# A minibinder against a MarR family regulator

The target is a MarR family transcriptional regulator from Pseudomonadota, and the sequence used may be a single domain of it. Its binding site combines exposed loops with neighbouring helices and strands, and presents both aromatic and basic side chains.

Target sequence: MFTVQRIYAYRPDPEQTAVFIDRLYPRGIRKEVFATALWLKDITPSANLRRWYHENPAEHFDGFVSRYHEELHGDTEQTAIRQLLELERQHGSILLLTAVKDPHHSHVSALEQFLGTSFEYRD

Starting binder, 86 residues: QFTEDQIDVVYENAEDFLEIAEMYFDYLEKKGKHHHKKGNLTRKEFEKLKKEFLEARAKGDEKKARKILGKLMNGIYKLMGDEYNL

Here is the predicted structure of the unmutated complex.
């Protein structure tokens, strides 16, 4: 089971496996807090795809989702996905952390769609 | 402002940080309609600090490189705010 939370509301729990799925170090997060999460950068969209998306976010979002799904089939990305799914199998529940303001319309929701599972989004 | 430990995390991931910063300036230039707030890091200042950072790191002057990176982080995170997350 995957739960999505903004890292700014995150409170470390030794019994909870947390995975950070953004490329950029989140501003305002202390290293002690950040260090409790696995930073899974290899599951994130490529720099070139992010650059293209941000040229015209409103027009490019659907294309972003499609191209991100293509990237997720790559060797590096598949290794990260297998790591994530194995953590879920071992622990039953994974907390996905992001700094994104609206995870429902981002690479987070695109990843949810690719995995074919429902994420529980926390406020 | 960032602690030394936070700067160390970004230092180990500097290529990602610098690439995202460049992307954000490209985005701002495309939007072209907004005045930047006074005191915000400009593209020209970013490019100068980036060059100095890369030169210091290439010379092995890690203390200088980290100091410059701290300035870059202060400017970039202030400029991007919460509106540019991906």
């Amino acid at each position: 089971m995957f739960t999505v939370q903004r890292i700014y509301a995150y409170r470390p729990d030794p019994e909870q496996t947390a995975v950070f799925i953004d490329r950029l170090y989140p501003r305002g997060i202390r290293k002690e807090v950040f260090a409790t999460a696995l930073w899974l950068k290899d599951i994130t969209p490529s720099a070139n795809l992010r650059r293209w998306y941000h040229e015209n976010p409103a027009e490019h979002f659907d294309g972003f989702v499609s191209r991100y799904h293509e990237e997720l089939h790559g060797d590096t990305e598949q290794t990260a996905i297998r790591q994530l799914l194995e953590l879920e199998r071992q622990h039953g529940s994974i907390l996905l952390l992001t700094a994104v303001k609206d995870p429902h319309h981002s690479h987070v929701s695109a990843l949810e769609q690719f995995l074919g599972t429902s994420f529980e989004y926390r406020d | 402002q960032f602690t030394e430990d936070q700067i160390d995390v970004v230092y180990e991931n500097a290529e990602d940080f610098l690439e995202i910063a460049e992307m954000y300036f490209d985005y701002l230039e495309k939007k072209g309609k907004h005045h930047h707030k006074k005191g915000n890091l400009t593209r020209k200042e970013f490019e100068k600090l980036k060059k100095e950072f890369l030169e210091a790191r290439a010379k092995g002057d890690e203390k200088k490189a980290r100091k410059i990176l701290g300035k870059l982080m202060n400017g970039i995170y202030k400029l991007m705010g919460d509106e540019y997350n991906l």

The binder met the site with its first helix, its third helix and its C-terminal tail. All structures and changes in binding described here came from computer predictions of the interface, and none was measured. Each round made substitutions in the running best, and position numbers always refer to the binder.

## The first helix and the tail

Round 1 changed M to I at position 23 and Y to R at position 27, both in the first helix. The methionine had rested against target R50 and R51, while the tyrosine only grazed target H54. The pair was expected to enhance affinity and became the running best. Binder I23 added target H54 to its contacts, and binder R27 lay along target H54 and P57. Closer packing around that histidine may have helped, though neither substitution was tested alone.

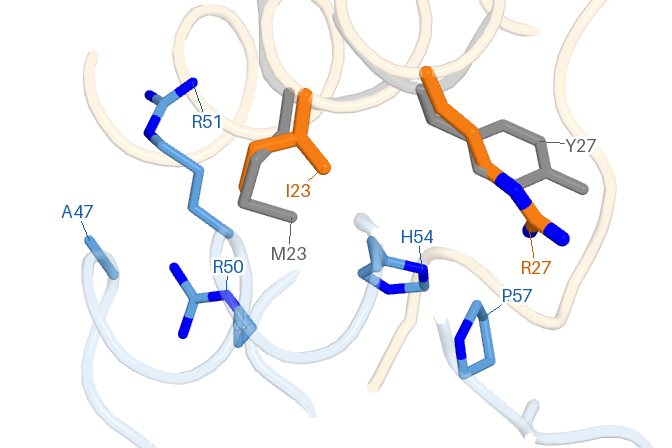
M to I at position 23 and Y to R at position 27 near target R50, R51, H54 and P57, with old side chains gray, new ones orange and target residues blue. In every panel, a dashed line is a polar contact in that particular model; some don't hold up in repeat predictions, and the text doesn't count them.

Round 2 substituted D to R at position 82, in the tail, where the aspartate formed a salt bridge with target R6 and a hydrogen bond with target Y8. The variant was less likely to bind, by the model, and was dropped. The arginine found no lasting partner, probably because a positive charge was poorly suited to the space beside target R6.

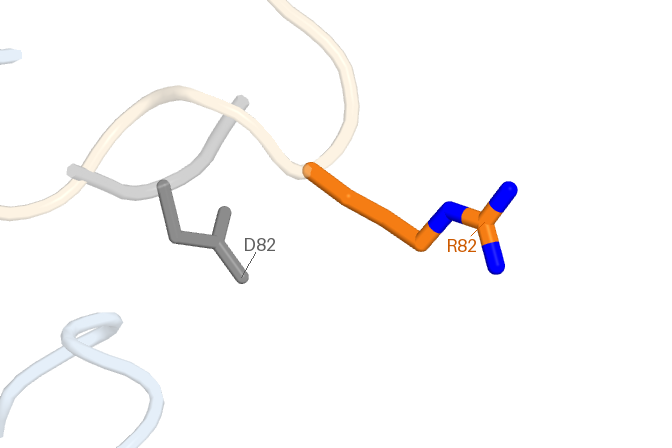
D to R at position 82, with the old binder laid onto the new pose and no target residue near enough to draw.

Round 3 combined D to H at position 16 with Y to R at position 77. The aspartate had paired with target R23 and K41. The tyrosine, in the third helix, had touched target L24 and R27 and hydrogen-bonded to the backbone of target Y25. The combination was predicted to be severely damaging and was discarded. The model could not place the binder reliably. Losing an acid and adding a base against a basic surface may explain this, but the two effects could not be separated.

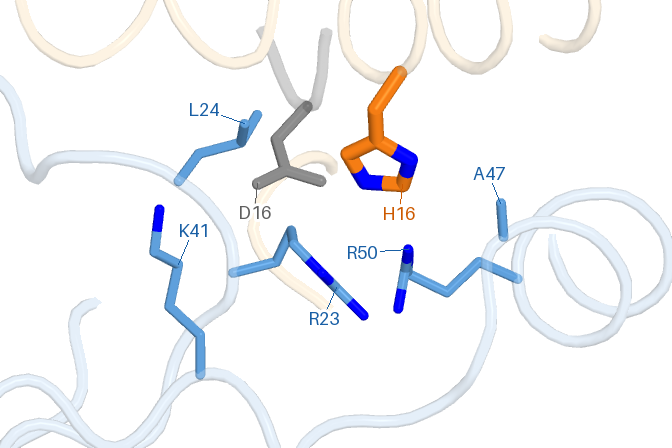
D to H at position 16, with target R23, L24, K41, A47 and R50.

In round 4, N to L at position 85 replaced a tail residue that lay against target A99. This was predicted to be tolerated, with no clear gain, so the running best stayed. The leucine touched target H54 instead, and binder D82 lost its salt bridge to target R6. The tail seemed able to trade one set of contacts for another.

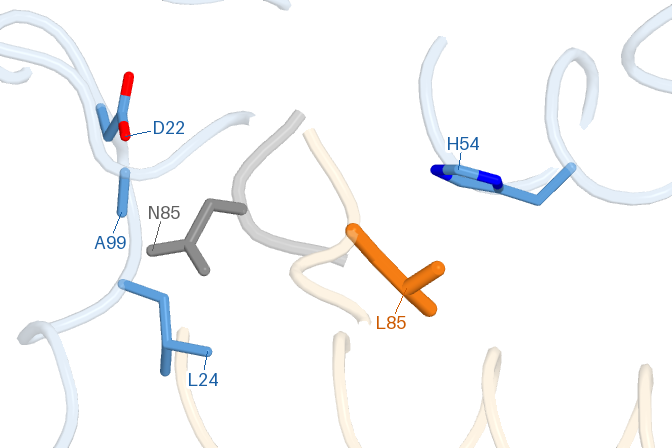
N to L at position 85, among target D22, L24, H54 and A99.

## The middle of the first helix

Round 5 made E to P at position 19, where the glutamate touched target A47 and formed a salt bridge with target R50. The model rated the variant far less likely to bind, and it was rejected. Proline only brushed target R51, and binder I20, I23 and Y77 each lost packing. Because proline cannot donate a backbone hydrogen bond, it probably distorted the helix as well as removing the charge.

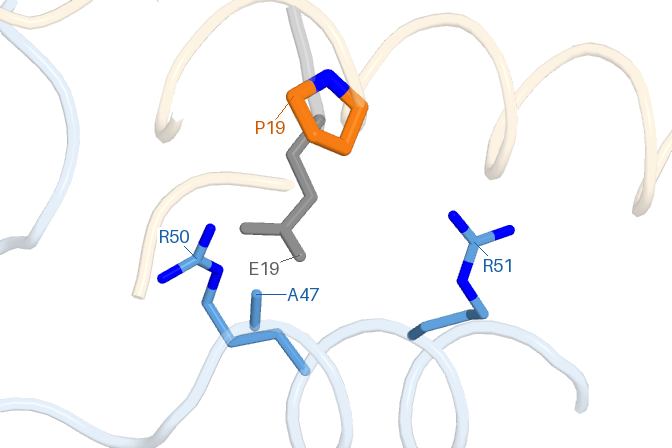
E to P at position 19, beside target A47, R50 and R51.

Round 6 tried N to D at position 13. The asparagine had sat against target W39 and hydrogen-bonded to target K41. A large reduction in affinity was expected, and the asparagine was kept. The new aspartate formed a salt bridge with target K41 but left target W39. Binder D16 lost its own bridge to that lysine, and binder I20 lost target R23 and L24. The added acid may have competed with its neighbour and shifted the helix.

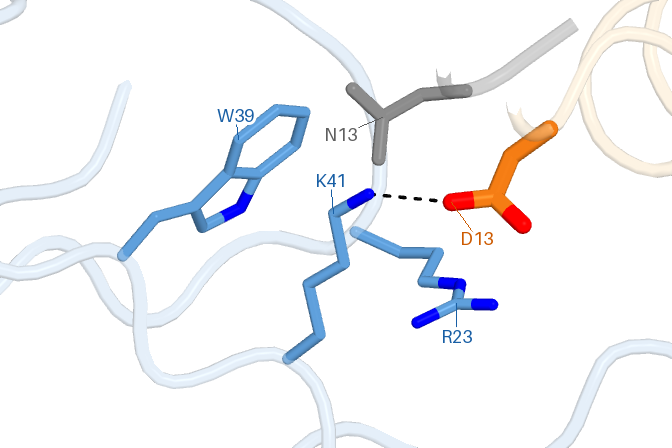
N to D at position 13, with target R23, W39 and K41.

## The C-terminal residue and the helical contacts

Round 7 changed L to Q at position 86, the last residue, which nestled among target Y53, F64 and H107. The substitution was predicted to be damaging and was not retained. Glutamine left those rings and touched target V100, while binder I23 and R27 also lost contacts. A polar amide was probably a poor match for this aromatic pocket.

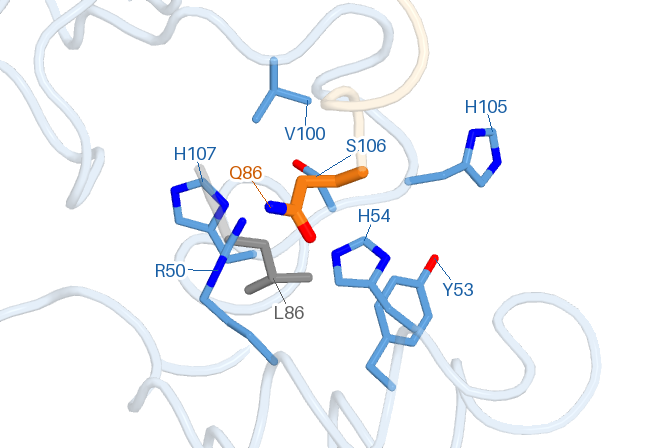
L to Q at position 86, with the old binder laid onto the new pose, near target Y53, V100 and H107.

Round 8 brought together E to K at position 12, I to M at position 23 and R to Y at position 27. The glutamate had no persistent target partner, the isoleucine touched target R50, R51 and H54, and the arginine touched target H54 and P57. The set was expected to reduce affinity sharply and was dropped. Binder M23 now met target A47 and R51, binder Y27 met target H54 and E55, and binder K12 stayed unengaged. Reversing round 1 plausibly contributed, although the extra positive charge at position 12 may also have mattered.

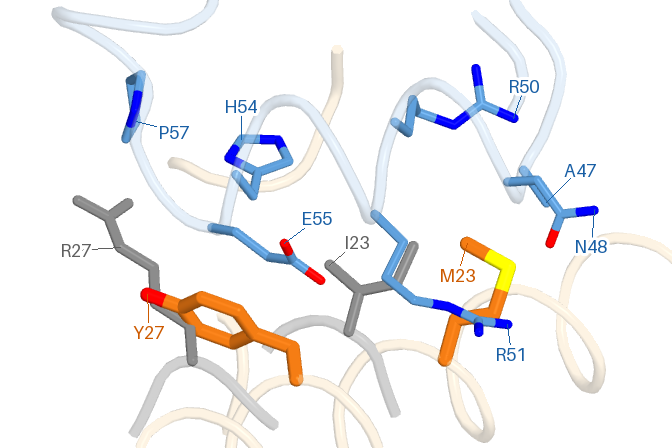
I to M at position 23 and R to Y at position 27, with target A47, R51, H54, E55 and P57.

Round 9 paired N to M at position 13 with L to Y at position 86. The asparagine had engaged target W39 and K41, and the leucine had occupied the aromatic pocket. By the model, this variant was much less likely to bind, and it went no further. Methionine touched both of the asparagine's partners but lost the hydrogen bond. Tyrosine kept the pocket contacts, added target P45, V100 and S106, and hydrogen-bonded to target Y53. The richer contacts did not explain the result, and either substitution could have been responsible.

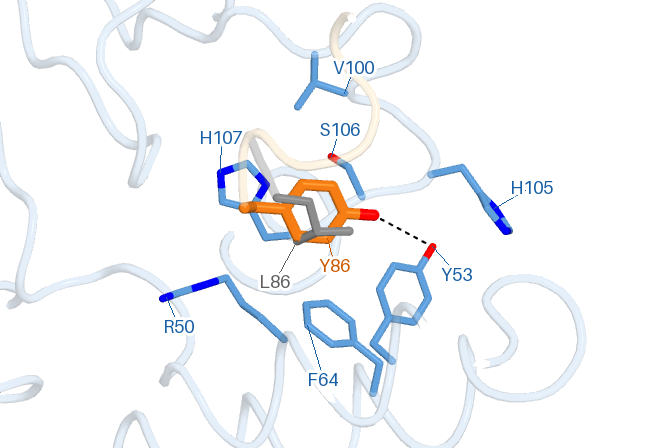
L to Y at position 86, among target Y53, F64, V100, S106 and H107.

Round 10 made R to N at position 27, Y to V at position 77 and D to Y at position 82. The old residues had contacted target H54 and P57, the target loop around L24, and target R6 and Y8, respectively. Together the substitutions were predicted to be highly damaging, and none was kept. No dependable binding arrangement emerged, perhaps because separate parts of the interface were disturbed at once.

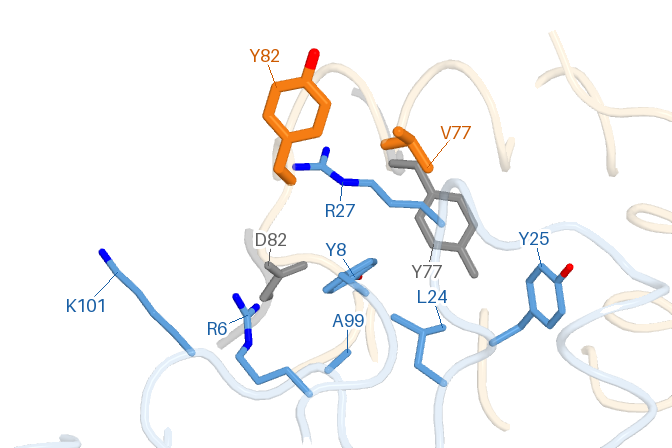
D to Y at position 82 and Y to V at position 77, with the variant laid onto the earlier pose, near target R6, Y8, L24, Y25 and R27.

Round 11 tested L to M at position 86, where leucine still lay against target Y53, F64 and H107. This was predicted to be advantageous, and the variant became the running best. Methionine kept those contacts, reached target R50 and formed a backbone-to-backbone hydrogen bond with target R23. Its flexible, nonpolar side chain probably filled the pocket while letting the end of the chain settle against the target loop.

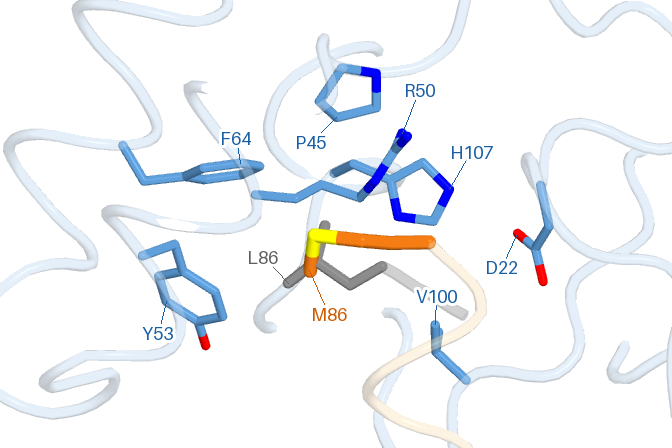
L to M at position 86, with target R50, Y53, F64 and H107.

## Along the first helix and around the tail

Round 12 substituted V to L at position 9, early in the first helix, where valine touched target Y25, K31 and W39. The change was expected to reduce affinity, so valine stayed. Leucine kept target Y25 and K31 but lost W39. As both residues are hydrophobic, shape was the likely issue, since leucine branches farther from the backbone.

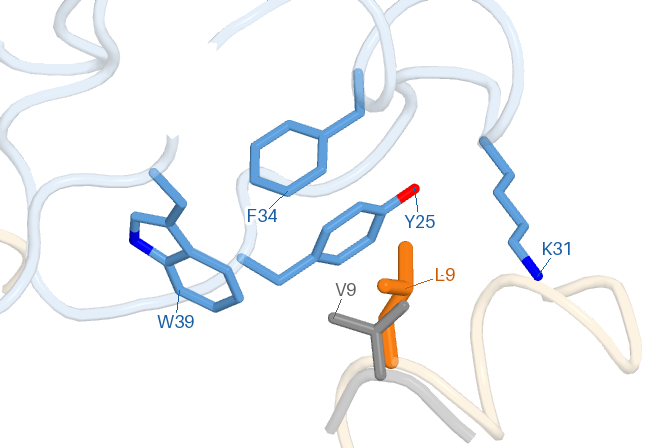
V to L at position 9, beside target Y25, K31, F34 and W39.

Round 13 combined K to D at position 78 with Y to N at position 84. The lysine had only skimmed target R27, and the tyrosine had leaned on target H54. The model judged binding far less likely, and both were rejected. Binder D78 gained a salt bridge with target R27, but binder N84 made only faint contact with target V100 and K101. Binder R27 lost its hold on target H54 and P57, and binder D82 lost its bridge to target R6. These losses may have outweighed the new charge pair.

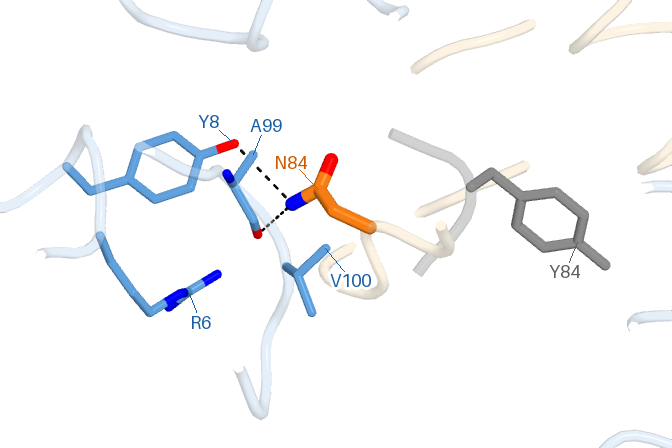
Y to N at position 84, with the old binder laid onto the new pose, near target R6, Y8, A99 and V100.

In round 14 the substitutions were I to L at position 23 and E to D at position 83. The isoleucine had spanned target R50, R51 and H54, and the glutamate had also touched that histidine. The pair was predicted to be damaging and was set aside. Leucine retained only target R51, aspartate moved to target K101, and binder D26 lost its salt bridge with target R51. Even these conservative changes appeared to loosen the fit along the target helix.

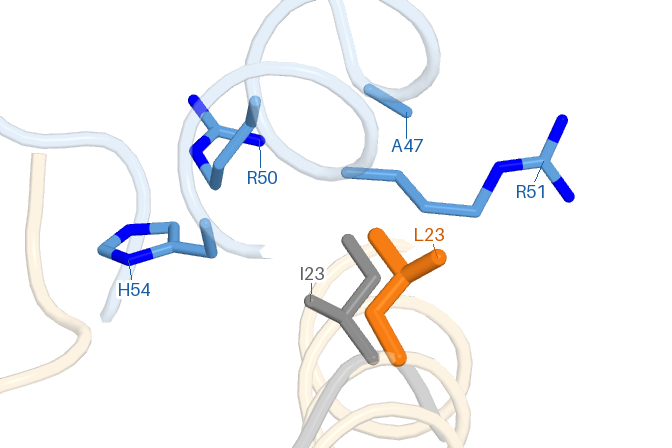
I to L at position 23, with target A47, R50, R51 and H54.

Round 15 made Q to M at position 6 and D to M at position 82. The glutamine had touched target Y25 and hydrogen-bonded to the backbone of target I29, while the aspartate had bonded to target R6 and Y8. Affinity was expected to fall steeply, and the running best was unchanged. Binder M6 lay against target Y25 and R30, and binder M82 against target R27. Nonpolar contact probably could not replace the lost polar bonds, though each position's share was unknown.

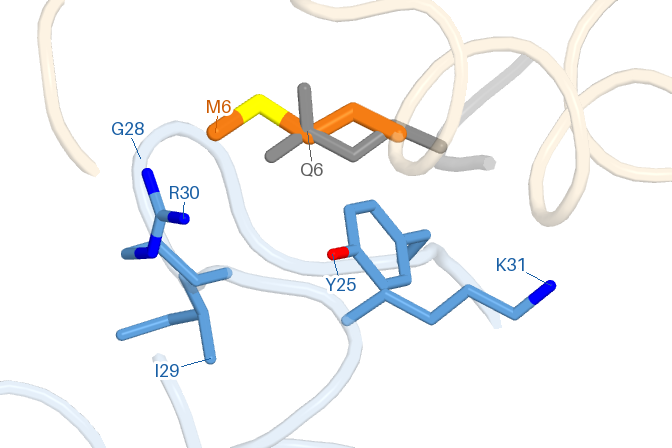
Q to M at position 6, near target Y25, I29, R30 and K31.

Round 16 introduced K to R at position 78 and E to R at position 83. The lysine had been at the fringe of target R27, and the glutamate against target H54. These were predicted to be tolerated without real benefit and were not carried forward. Each arginine made only glancing contact with the same partner. Binder K30 gained a salt bridge with target E55 as binder D82 lost its own with target R6, so gains and losses may have cancelled.

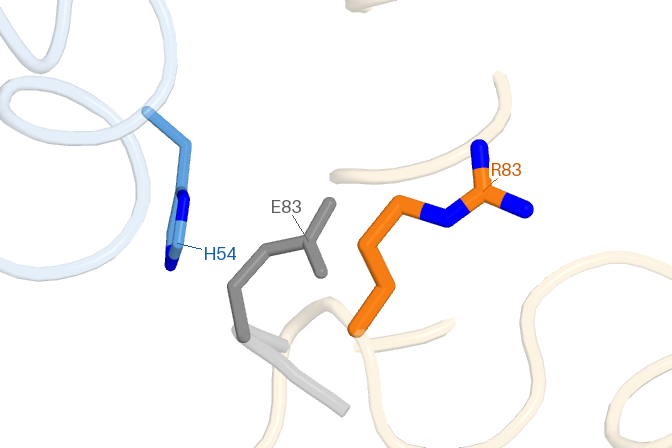
E to R at position 83, beside target H54.

Round 17 changed E to L at position 19 and E to F at position 83. The first glutamate was by then in only light contact with target A47 and R51, and the second touched target H54. The variant was considerably less likely to bind, by the model, and was discarded. Leucine settled on target A47 and phenylalanine on target H54, but binder I23 lost that histidine and binder R27 lost target P57. Removing acids near a basic surface, or crowding the histidine, could have been responsible.

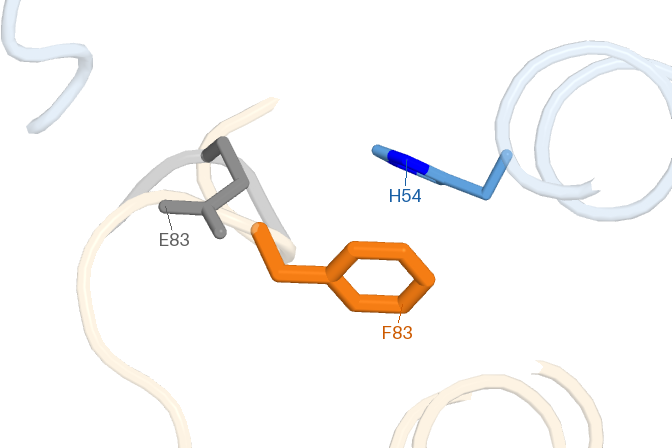
E to F at position 83, next to target H54.

Round 18 made N to T at position 13, D to K at position 16 and R to Q at position 27. The asparagine had engaged target W39 and K41, the aspartate target R23 and K41, and the arginine target P57 and the backbone of target H54. The set was predicted to be very damaging and was dropped. The binder's placement became uncertain. Repulsion between binder K16 and target R23 and K41 was a plausible cause, but was not tested separately.

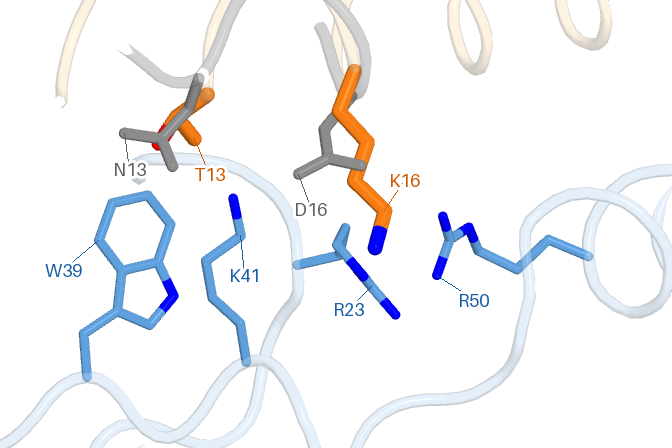
N to T at position 13 and D to K at position 16, with the variant laid onto the earlier pose, near target R23, W39, K41 and R50.

Round 19 combined V to I at position 9, L to M at position 41 and N to S at position 85. The valine had touched target Y25, K31 and W39, and the leucine, in a loop, had no regular target contact. The asparagine had touched target D22, L24 and A99, with backbone hydrogen bonds to target R23 and L24. The combination was expected to enhance affinity and became the running best. Binder I9 exchanged target W39 for F34, keeping valine's branching near the backbone. Binder S85 preserved the backbone pairing and added a hydrogen bond to target D22, while binder M41 stayed off the interface. Positions 9 and 85 were the likelier contributors, but no substitution was isolated.

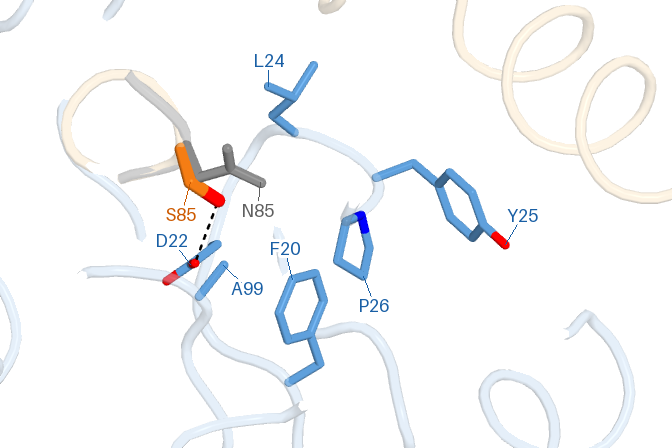
N to S at position 85, with target F20, D22, L24, Y25 and A99.

## The complete interface

The round 19 design was the best overall. It carried I9, I23, R27, M41, S85 and M86, had a confidently modelled interface, and was predicted to be far more likely to bind than the starting binder.

Final binder sequence: QFTEDQIDIVYENAEDFLEIAEIYFDRLEKKGKHHHKKGNMTRKEFEKLKKEFLEARAKGDEKKARKILGKLMNGIYKLMGDEYSM

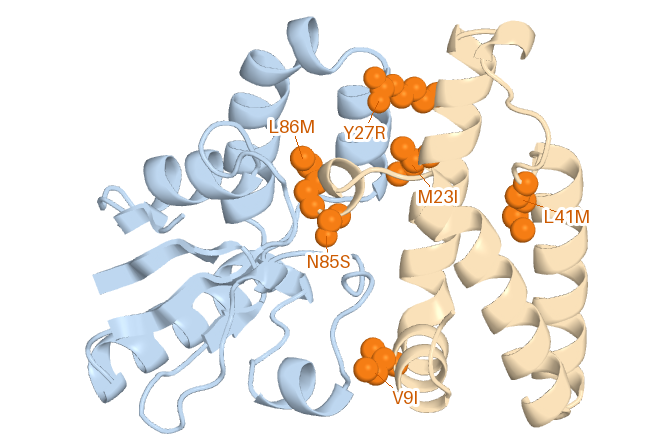
The whole final complex, with the target pale blue, the binder pale orange and side chains that differ from the start as orange spheres.

The predictions favored an unbroken first helix and a tail secured against the target. The clearest evidence came from single substitutions. Position 86 preferred a flexible, nonpolar methionine among target Y53, F64 and H107. Position 13 preferred a neutral amide to an acid beside target W39 and K41, and position 82 preferred an acid to a base near target R6. Position 9 suited valine better than leucine, and the similarly branched isoleucine appeared in the final design.

Combined substitutions gave less certain support to the rest. In the binder, they favored an acidic D16 facing target R23 and K41, a branched I23 and a long R27 around target H54, and a small polar S85 at target D22. They also favored keeping binder Q6 and Y77, which hydrogen-bonded to the target backbone, and the aromatic Y84. Positions 78 and 83 accepted arginine together, and position 85 accepted leucine, without predicted gain.

The predictions argued against proline at position 19, glutamine at position 86 and removing the acid at position 16 or 82. They also argued against adding a salt bridge or a bulky side chain at the cost of contacts already in place.